The target is the uncharacterized HTH-type transcriptional regulator PF1734 from Pyrococcus furiosus: MEIDDLDRKILSLLIEDSRLSYREIAKKLNVAVGTIYNRIKKLEDMGVIQGFTVKLNYEKLGYELTAIIGIKAQGKKIREIERIIARDKHVTCVYDVTGEYDIIVIAKFRSREDMNRFVKSVLSVDGVEKTNTHVALEIVKEDFRLEP

The starting design is a 93-residue minibinder: SLGALVAEYRRAADRRDEKRIFRVLRRIVRFMHEAAERDPSLAGDVRQLIALLTDVFKHIDGPDSGNDEVFYRPLYPAVAFLEVLAERVDAAQ

A model of the two together, with the target as the first chain:
Amino acid sequence: MEIDDLDRKILSLLIEDSRLSYREIAKKLNVAVGTIYNRIKKLEDMGVIQGFTVKLNYEKLGYELTAIIGIKAQGKKIREIERIIARDKHVTCVYDVTGEYDIIVIAKFRSREDMNRFVKSVLSVDGVEKTNTHVALEIVKEDFRLEP
Amino acid sequence: SLGALVAEYRRAADRRDEKRIFRVLRRIVRFMHEAAERDPSLAGDVRQLIALLTDVFKHIDGPDSGNDEVFYRPLYPAVAFLEVLAERVDAAQ
């Protein structure tokens, strides 16, 4: 149930390279392979490890535009709007936020046409009052990894 | 050089090659931030560049977002600003 120092060391290795085998992790941490297996299983069962995937450079995949979009919406419609937006394949983050706007969206697009179509589609959703779109001029850092 | 980047930007704008426009804009913005780190007198120039680029995107939230004129017209004041700036910045190297 609790996260201990060994668990954190396992997580630190995995966030740097999740292709490490259990044997490689065990060797680096000087513990038995069975211990690593049991700890990773525990971390998955707890929901601390939610899955394994790859990190991609989306600019090299043609995503030339990144937008940060504030959405002002009628209060009773916010959850429905969030659900609709969260399903859009351009959207990487949707946050229900404090402040002037109700929702903050991060999205990536291969073209200005795709971005314009997305923003227009958001403005067409019932209950959306306005959007405020910031186009990223440079992505200085995009990394969700924190020290476990 | 900044001059070379600006020439590429003008060519991309003239051809309406949007992928190239966005790639070269990112390179120009990076170049100018790095130059301003080394020469703080360029900070105002970076701010002016950002303001001009804001005009390029300012209609995205409005009814004219799909109108090519509101996107392509503002590119050229930014080009003109950068062409003048590049002469000064590149000469200082």

The site on the target combines acidic residues (Glu59, Glu64, Glu138), nonpolar ones (Leu65, Met115, Val119, Val135, Leu137), a polar strand (Thr131 to Thr133), and a helix bearing Arg112, Asn116 and Lys120. All structures and effects on binding here are computed, not measured in a laboratory.

## Trial 1

Binder Lys19 and Arg23 lie against target Glu64, the arginine forming a salt bridge; binder Phe57 touches target Val135, and His33 has no steady partner. What does Lys19→Ser/Arg23→His/His33→Asn/Phe57→Val do?

Result: It is expected to reduce affinity greatly, and the starting design remains the baseline. No reliable bound arrangement emerges. Lost positive charge and nonpolar bulk may both matter.

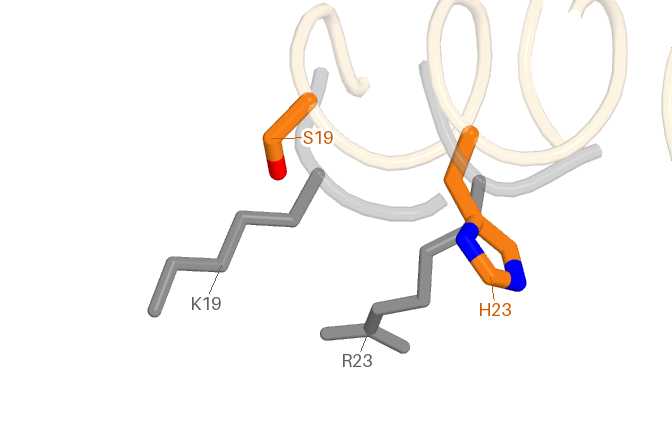
Lys19→Ser/Arg23→His, with the old binder overlaid on the new pose, shows old side chains gray and new ones orange; target residues, otherwise blue, are too distant to draw. Each close-up shows one of several predicted models, with close polar atoms joined by dashes; a bond that most other predictions lack is treated as absent in the text.

## Trial 2

Binder Arg30 forms a salt bridge with target Glu138, and Leu53 rests on target Leu137. How does Arg30→Tyr/Leu53→Trp fare?

Result: The pair is predicted to be neutral and is dropped. Tyr30 lies against target Glu138, while Trp53 only grazes target Leu137. Binder Leu25 now reaches that leucine, perhaps offsetting losses that include binder Arg23's salt bridge.

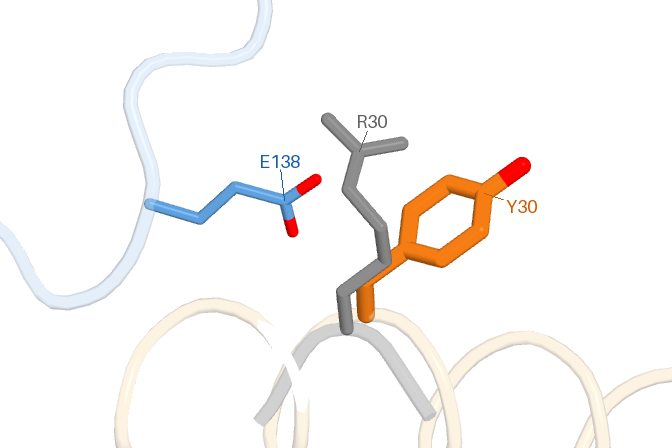
Arg30→Tyr beside target Glu138.

## Trial 3

On binder helix 3, Ile60 nestles against target Met115, Val119 and Thr133. What follows from Ile60→Asp?

Result: The design is predicted to bind far more weakly and cannot be placed reliably, so the baseline stands. Burying a charge in these largely nonpolar surroundings is probably costly.

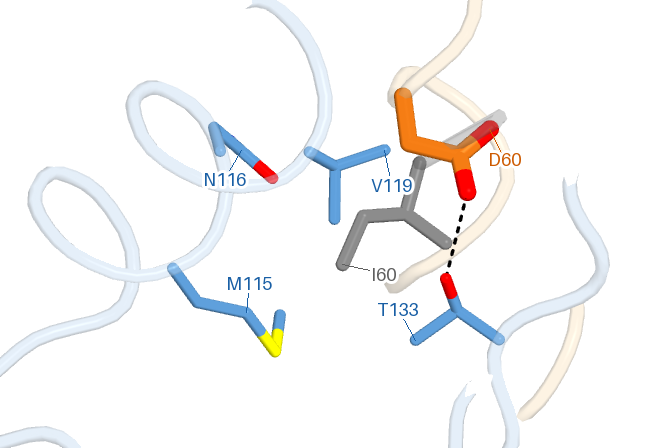
Ile60→Asp with target Met115, Asn116, Val119 and Thr133.

## Trial 4

Arg30, on binder helix 2, pairs with target Glu138. Does Arg30→Lys, which keeps the charge, matter?

Result: It is expected to enhance affinity and enters the baseline. Lys30 touches target Glu138 without a salt bridge, so the contacts do not explain the gain.

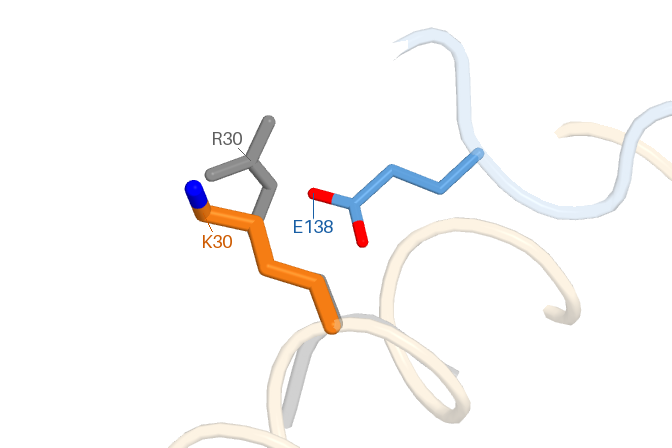
Arg30→Lys beside target Glu138.

## Trial 5

Binder Leu25 has no steady target contact, while Ser65, in a binder loop, hydrogen-bonds through its backbone to target Asn116. What about Leu25→Gln/Ser65→Gly?

Result: Tighter binding is predicted, and both replacements are kept. Gln25 brushes target Leu137, and Gly65 retains the hydrogen bond. Glycine may ease the loop's geometry, but either replacement could be responsible.

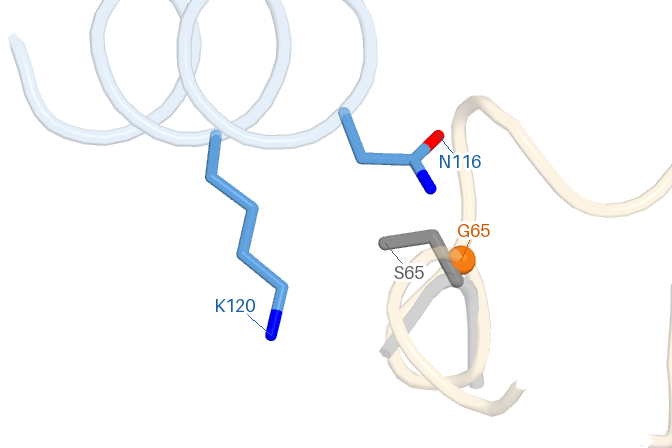
Ser65→Gly with target Asn116 and Lys120.

## Trial 6

Next along the binder loop, Gly66 only skims target Asn116. What does Gly66→Asp bring?

Result: No appreciable change in affinity is expected, and glycine stays. Asp66 forms a salt bridge with target Lys120, which may only repay the cost of drawing both charges out of water.

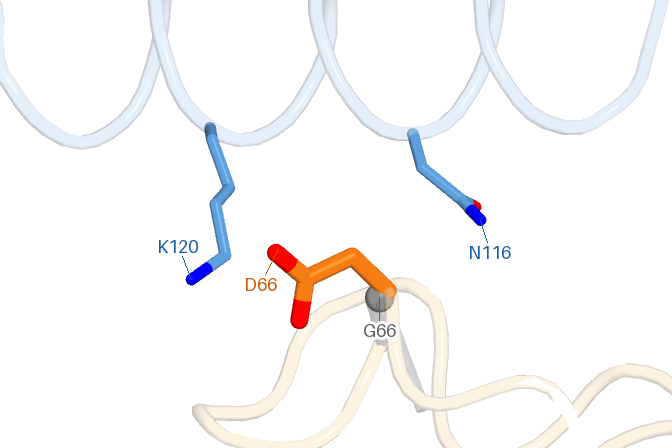
Gly66→Asp with target Asn116 and Lys120.

## Trial 7

Arg26, on binder helix 2, forms salt bridges with target Glu59 and Glu64 and hydrogen-bonds to the latter's backbone. How does Arg26→Val compare?

Result: It is predicted to be deleterious and is discarded. Val26 merely grazes target Leu137, and binder Lys19 and Phe22 lose contact with target Glu64. A short, uncharged side chain presumably cannot hold this acidic patch.

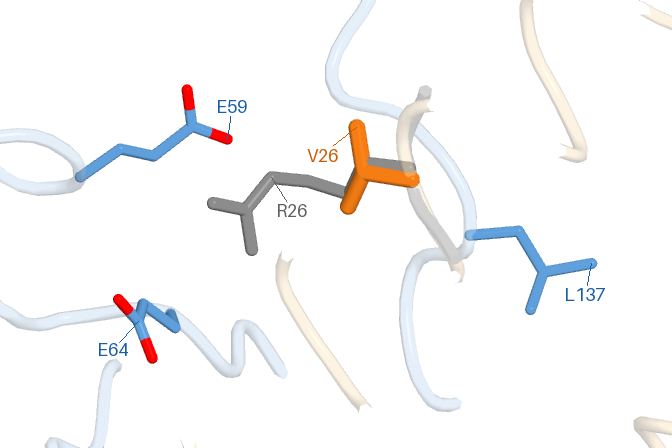
Arg26→Val with target Glu59, Glu64 and Leu137.

## Trial 8

In the baseline, binder Lys30 scarcely reaches target Glu138, and Phe57 sits on target Val135. Where does Lys30→Arg/Phe57→Tyr lead?

Result: Predicted affinity stays about level, and the baseline is unchanged. Arg30 regains its salt bridge and Tyr57 keeps the valine contact, but binder Ile50 leaves target Leu137. Such gains and losses may cancel.

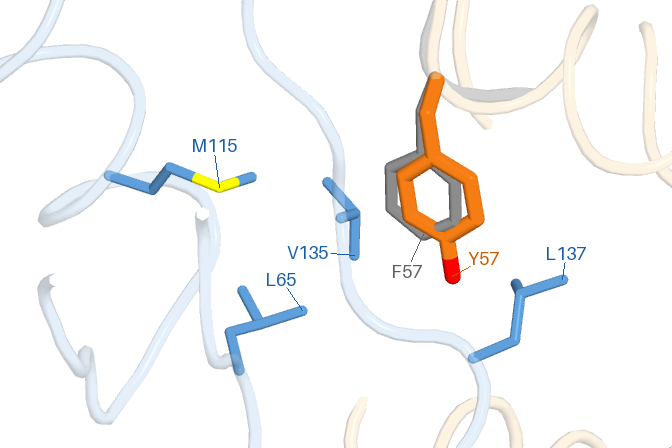
Phe57→Tyr with target Leu65, Met115, Val135 and Leu137.

## Trial 9

Binder Val24 and Phe31 in helix 2 and Pro77 in helix 4 lack steady target contacts, whereas Phe57 meets target Val135. What comes of Val24→Thr/Phe31→Tyr/Phe57→Tyr/Pro77→Val?

Result: The set is predicted to be beneficial and joins the baseline. Tyr57 still meets target Val135, and the others remain off the interface. Removing proline might steady helix 4, but no single replacement can be credited.

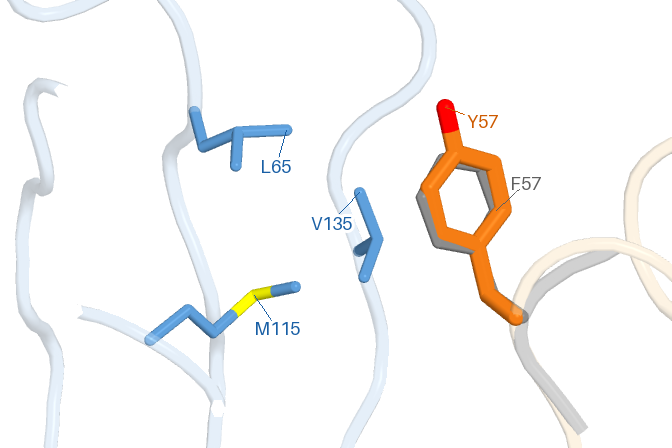
Phe57→Tyr with target Leu65, Met115 and Val135.

## Trial 10

Binder Ile60 contacts target Met115, Val119 and Thr133, and Gly65's backbone bonds to target Asn116; binder Ala80 and Ala92 have no steady partners. What does Ile60→Val/Gly65→Ala/Ala80→Asp/Ala92→Arg do?

Result: The combination is expected to reduce affinity and is set aside. Ala65 keeps the backbone bond, but Val60 misses target Val119, and binder Val29 loses target Leu137. Thinner nonpolar packing is a plausible cause, though it is not isolated.

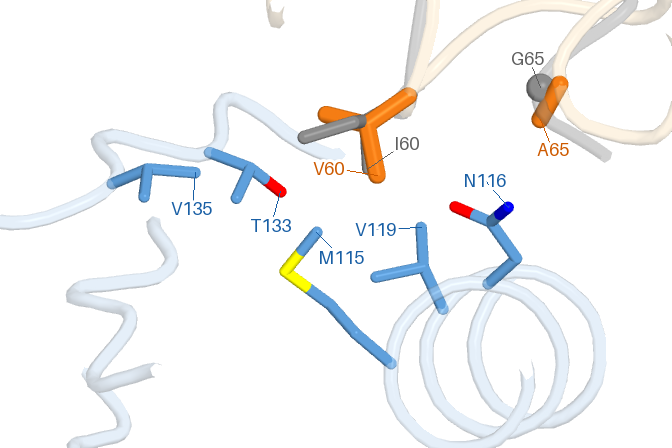
Ile60→Val/Gly65→Ala with target Met115, Asn116, Val119, Thr133 and Val135.

## Trial 11

What if Ile60→Trp puts a larger side chain where the binder meets target Met115, Val119 and Thr133?

Result: Much weaker binding is predicted, so isoleucine stays. Trp60 lies against target Arg112, Met115 and Asn116, and binder Gly65's backbone bond switches from target Asn116 to Lys120. The ring seems too large for isoleucine's place and may displace the loop.

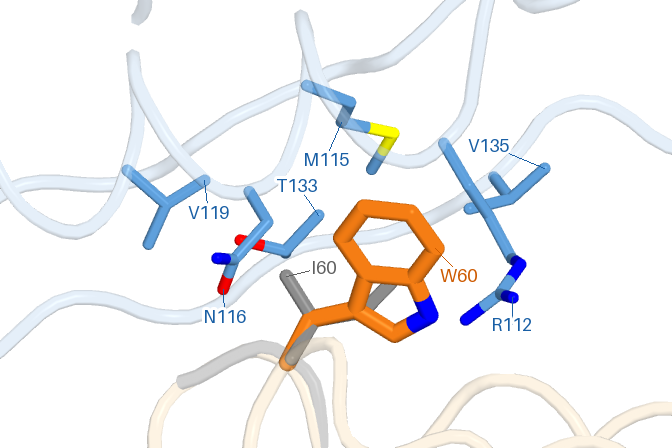
Ile60→Trp with target Arg112, Met115, Asn116, Val119, Thr133 and Val135.

## Trial 12

Binder Gly65 holds target Asn116 through its backbone. How does Gly65→Leu fare?

Result: It is predicted to be slightly deleterious and is not kept. Leu65 touches target Asn116 and Lys120, but the hydrogen bond disappears. The added packing apparently does not quite compensate.

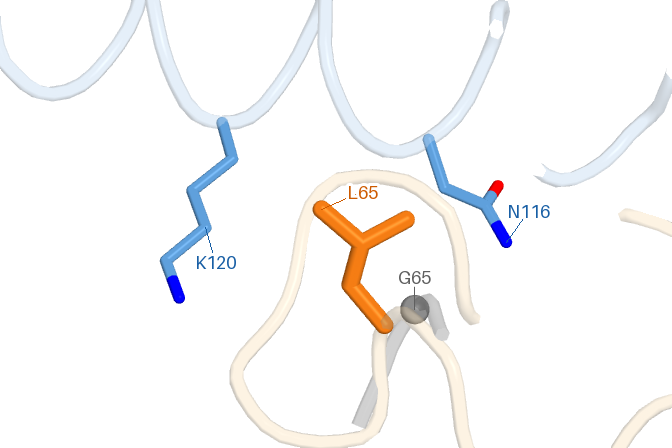
Gly65→Leu with target Asn116 and Lys120.

## Trial 13

Binder Arg23 lies along target Glu64 in a salt bridge. What does Arg23→His do on its own?

Result: The design is predicted to bind more weakly, and arginine remains. His23 hardly reaches target Glu64; being shorter and mostly uncharged, it is probably a poorer partner. This may account for part of the loss in trial 1.

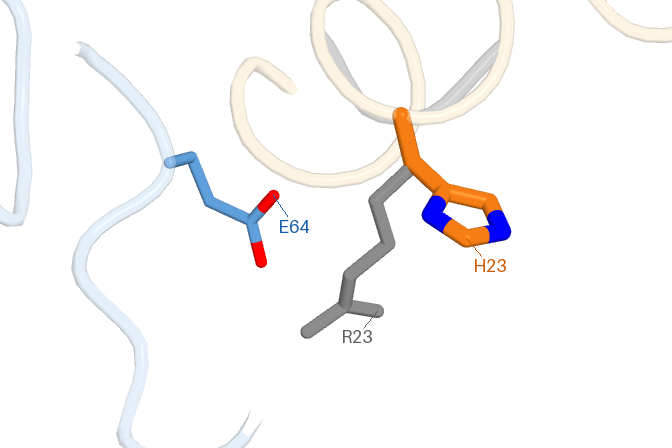
Arg23→His beside target Glu64.

## Trial 14

Binder Tyr57 touches target Val135. Asp61, in the binder loop, lies along target Thr131, Asn132 and Thr133, hydrogen-bonding to both threonines. What follows from Tyr57→Phe/Asp61→Asn?

Result: The pair is expected to reduce affinity sharply and is dropped. Asn61 still bonds to both threonines and Phe57 adds target Met115, although binder Ile60 loses target Val119 and helix 2 loses some packing on the acidic patch. These shifts do not readily explain so large an effect.

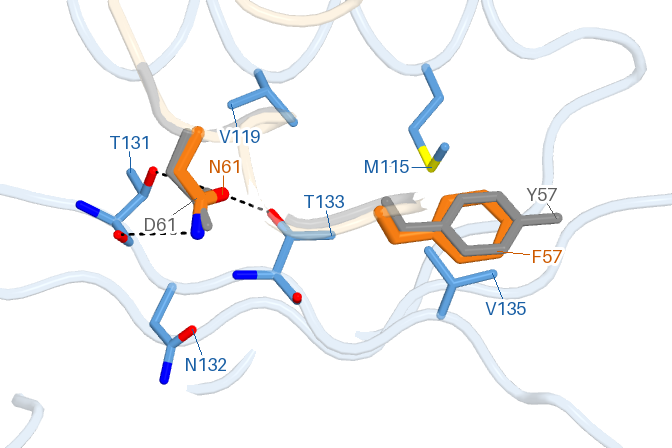
Tyr57→Phe/Asp61→Asn with target Met115, Val119, Thr131, Asn132, Thr133 and Val135.

## Trial 15

With binder Tyr57 on target Val135 and binder Val77 off the interface, how does Tyr57→Phe/Val77→Arg compare?

Result: It is predicted to be neutral, and the baseline holds. Phe57 again touches target Met115 and Val135. Either ring seems acceptable, which points to Asp61→Asn as the likelier cause of the loss in trial 14.

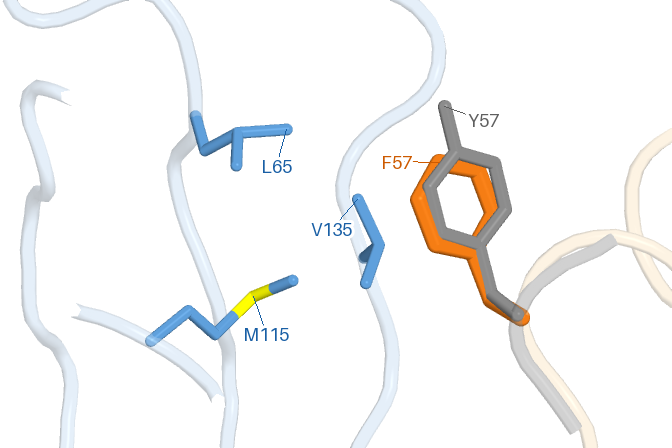
Tyr57→Phe with target Leu65, Met115 and Val135.

## What the target wants

The best design comes from trial 9 and carries Val24→Thr/Leu25→Gln/Arg30→Lys/Phe31→Tyr/Phe57→Tyr/Ser65→Gly/Pro77→Val. It is predicted to bind far more tightly than the start, with moderate confidence in the modelled interface.

Its sequence is: SLGALVAEYRRAADRRDEKRIFRTQRRIVKYMHEAAERDPSLAGDVRQLIALLTDVYKHIDGPDGGNDEVFYRPLYVAVAFLEVLAERVDAAQ

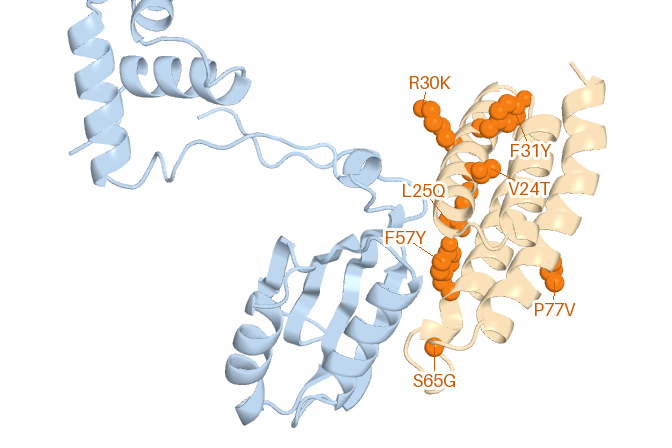
The final complex, with the target pale blue, the binder pale orange, and side chains that differ from the start as orange spheres.

The predictions favor long, positive side chains at binder positions 23 and 26, facing the acidic patch of target Glu59 and Glu64. They favor isoleucine at 60 against target Met115 and Val119, and probably aspartate at 61 along the target's polar strand. Either phenylalanine or tyrosine suits binder position 57, and a small residue at 65 preserves the backbone bond to target Asn116.

Around these, binder Val29, Ile50 and Leu53 cover target Leu137, binder Phe22 meets target Leu65, and binder Glu18, Asp68 and Phe71 surround target Arg112, though none is tested alone.

The predictions argue against a negative charge or great bulk at binder position 60, a large side chain at 65, and giving up the arginines at 23 and 26. Extra salt bridges to target Lys120 or Glu138 bring no evident gain in predicted affinity.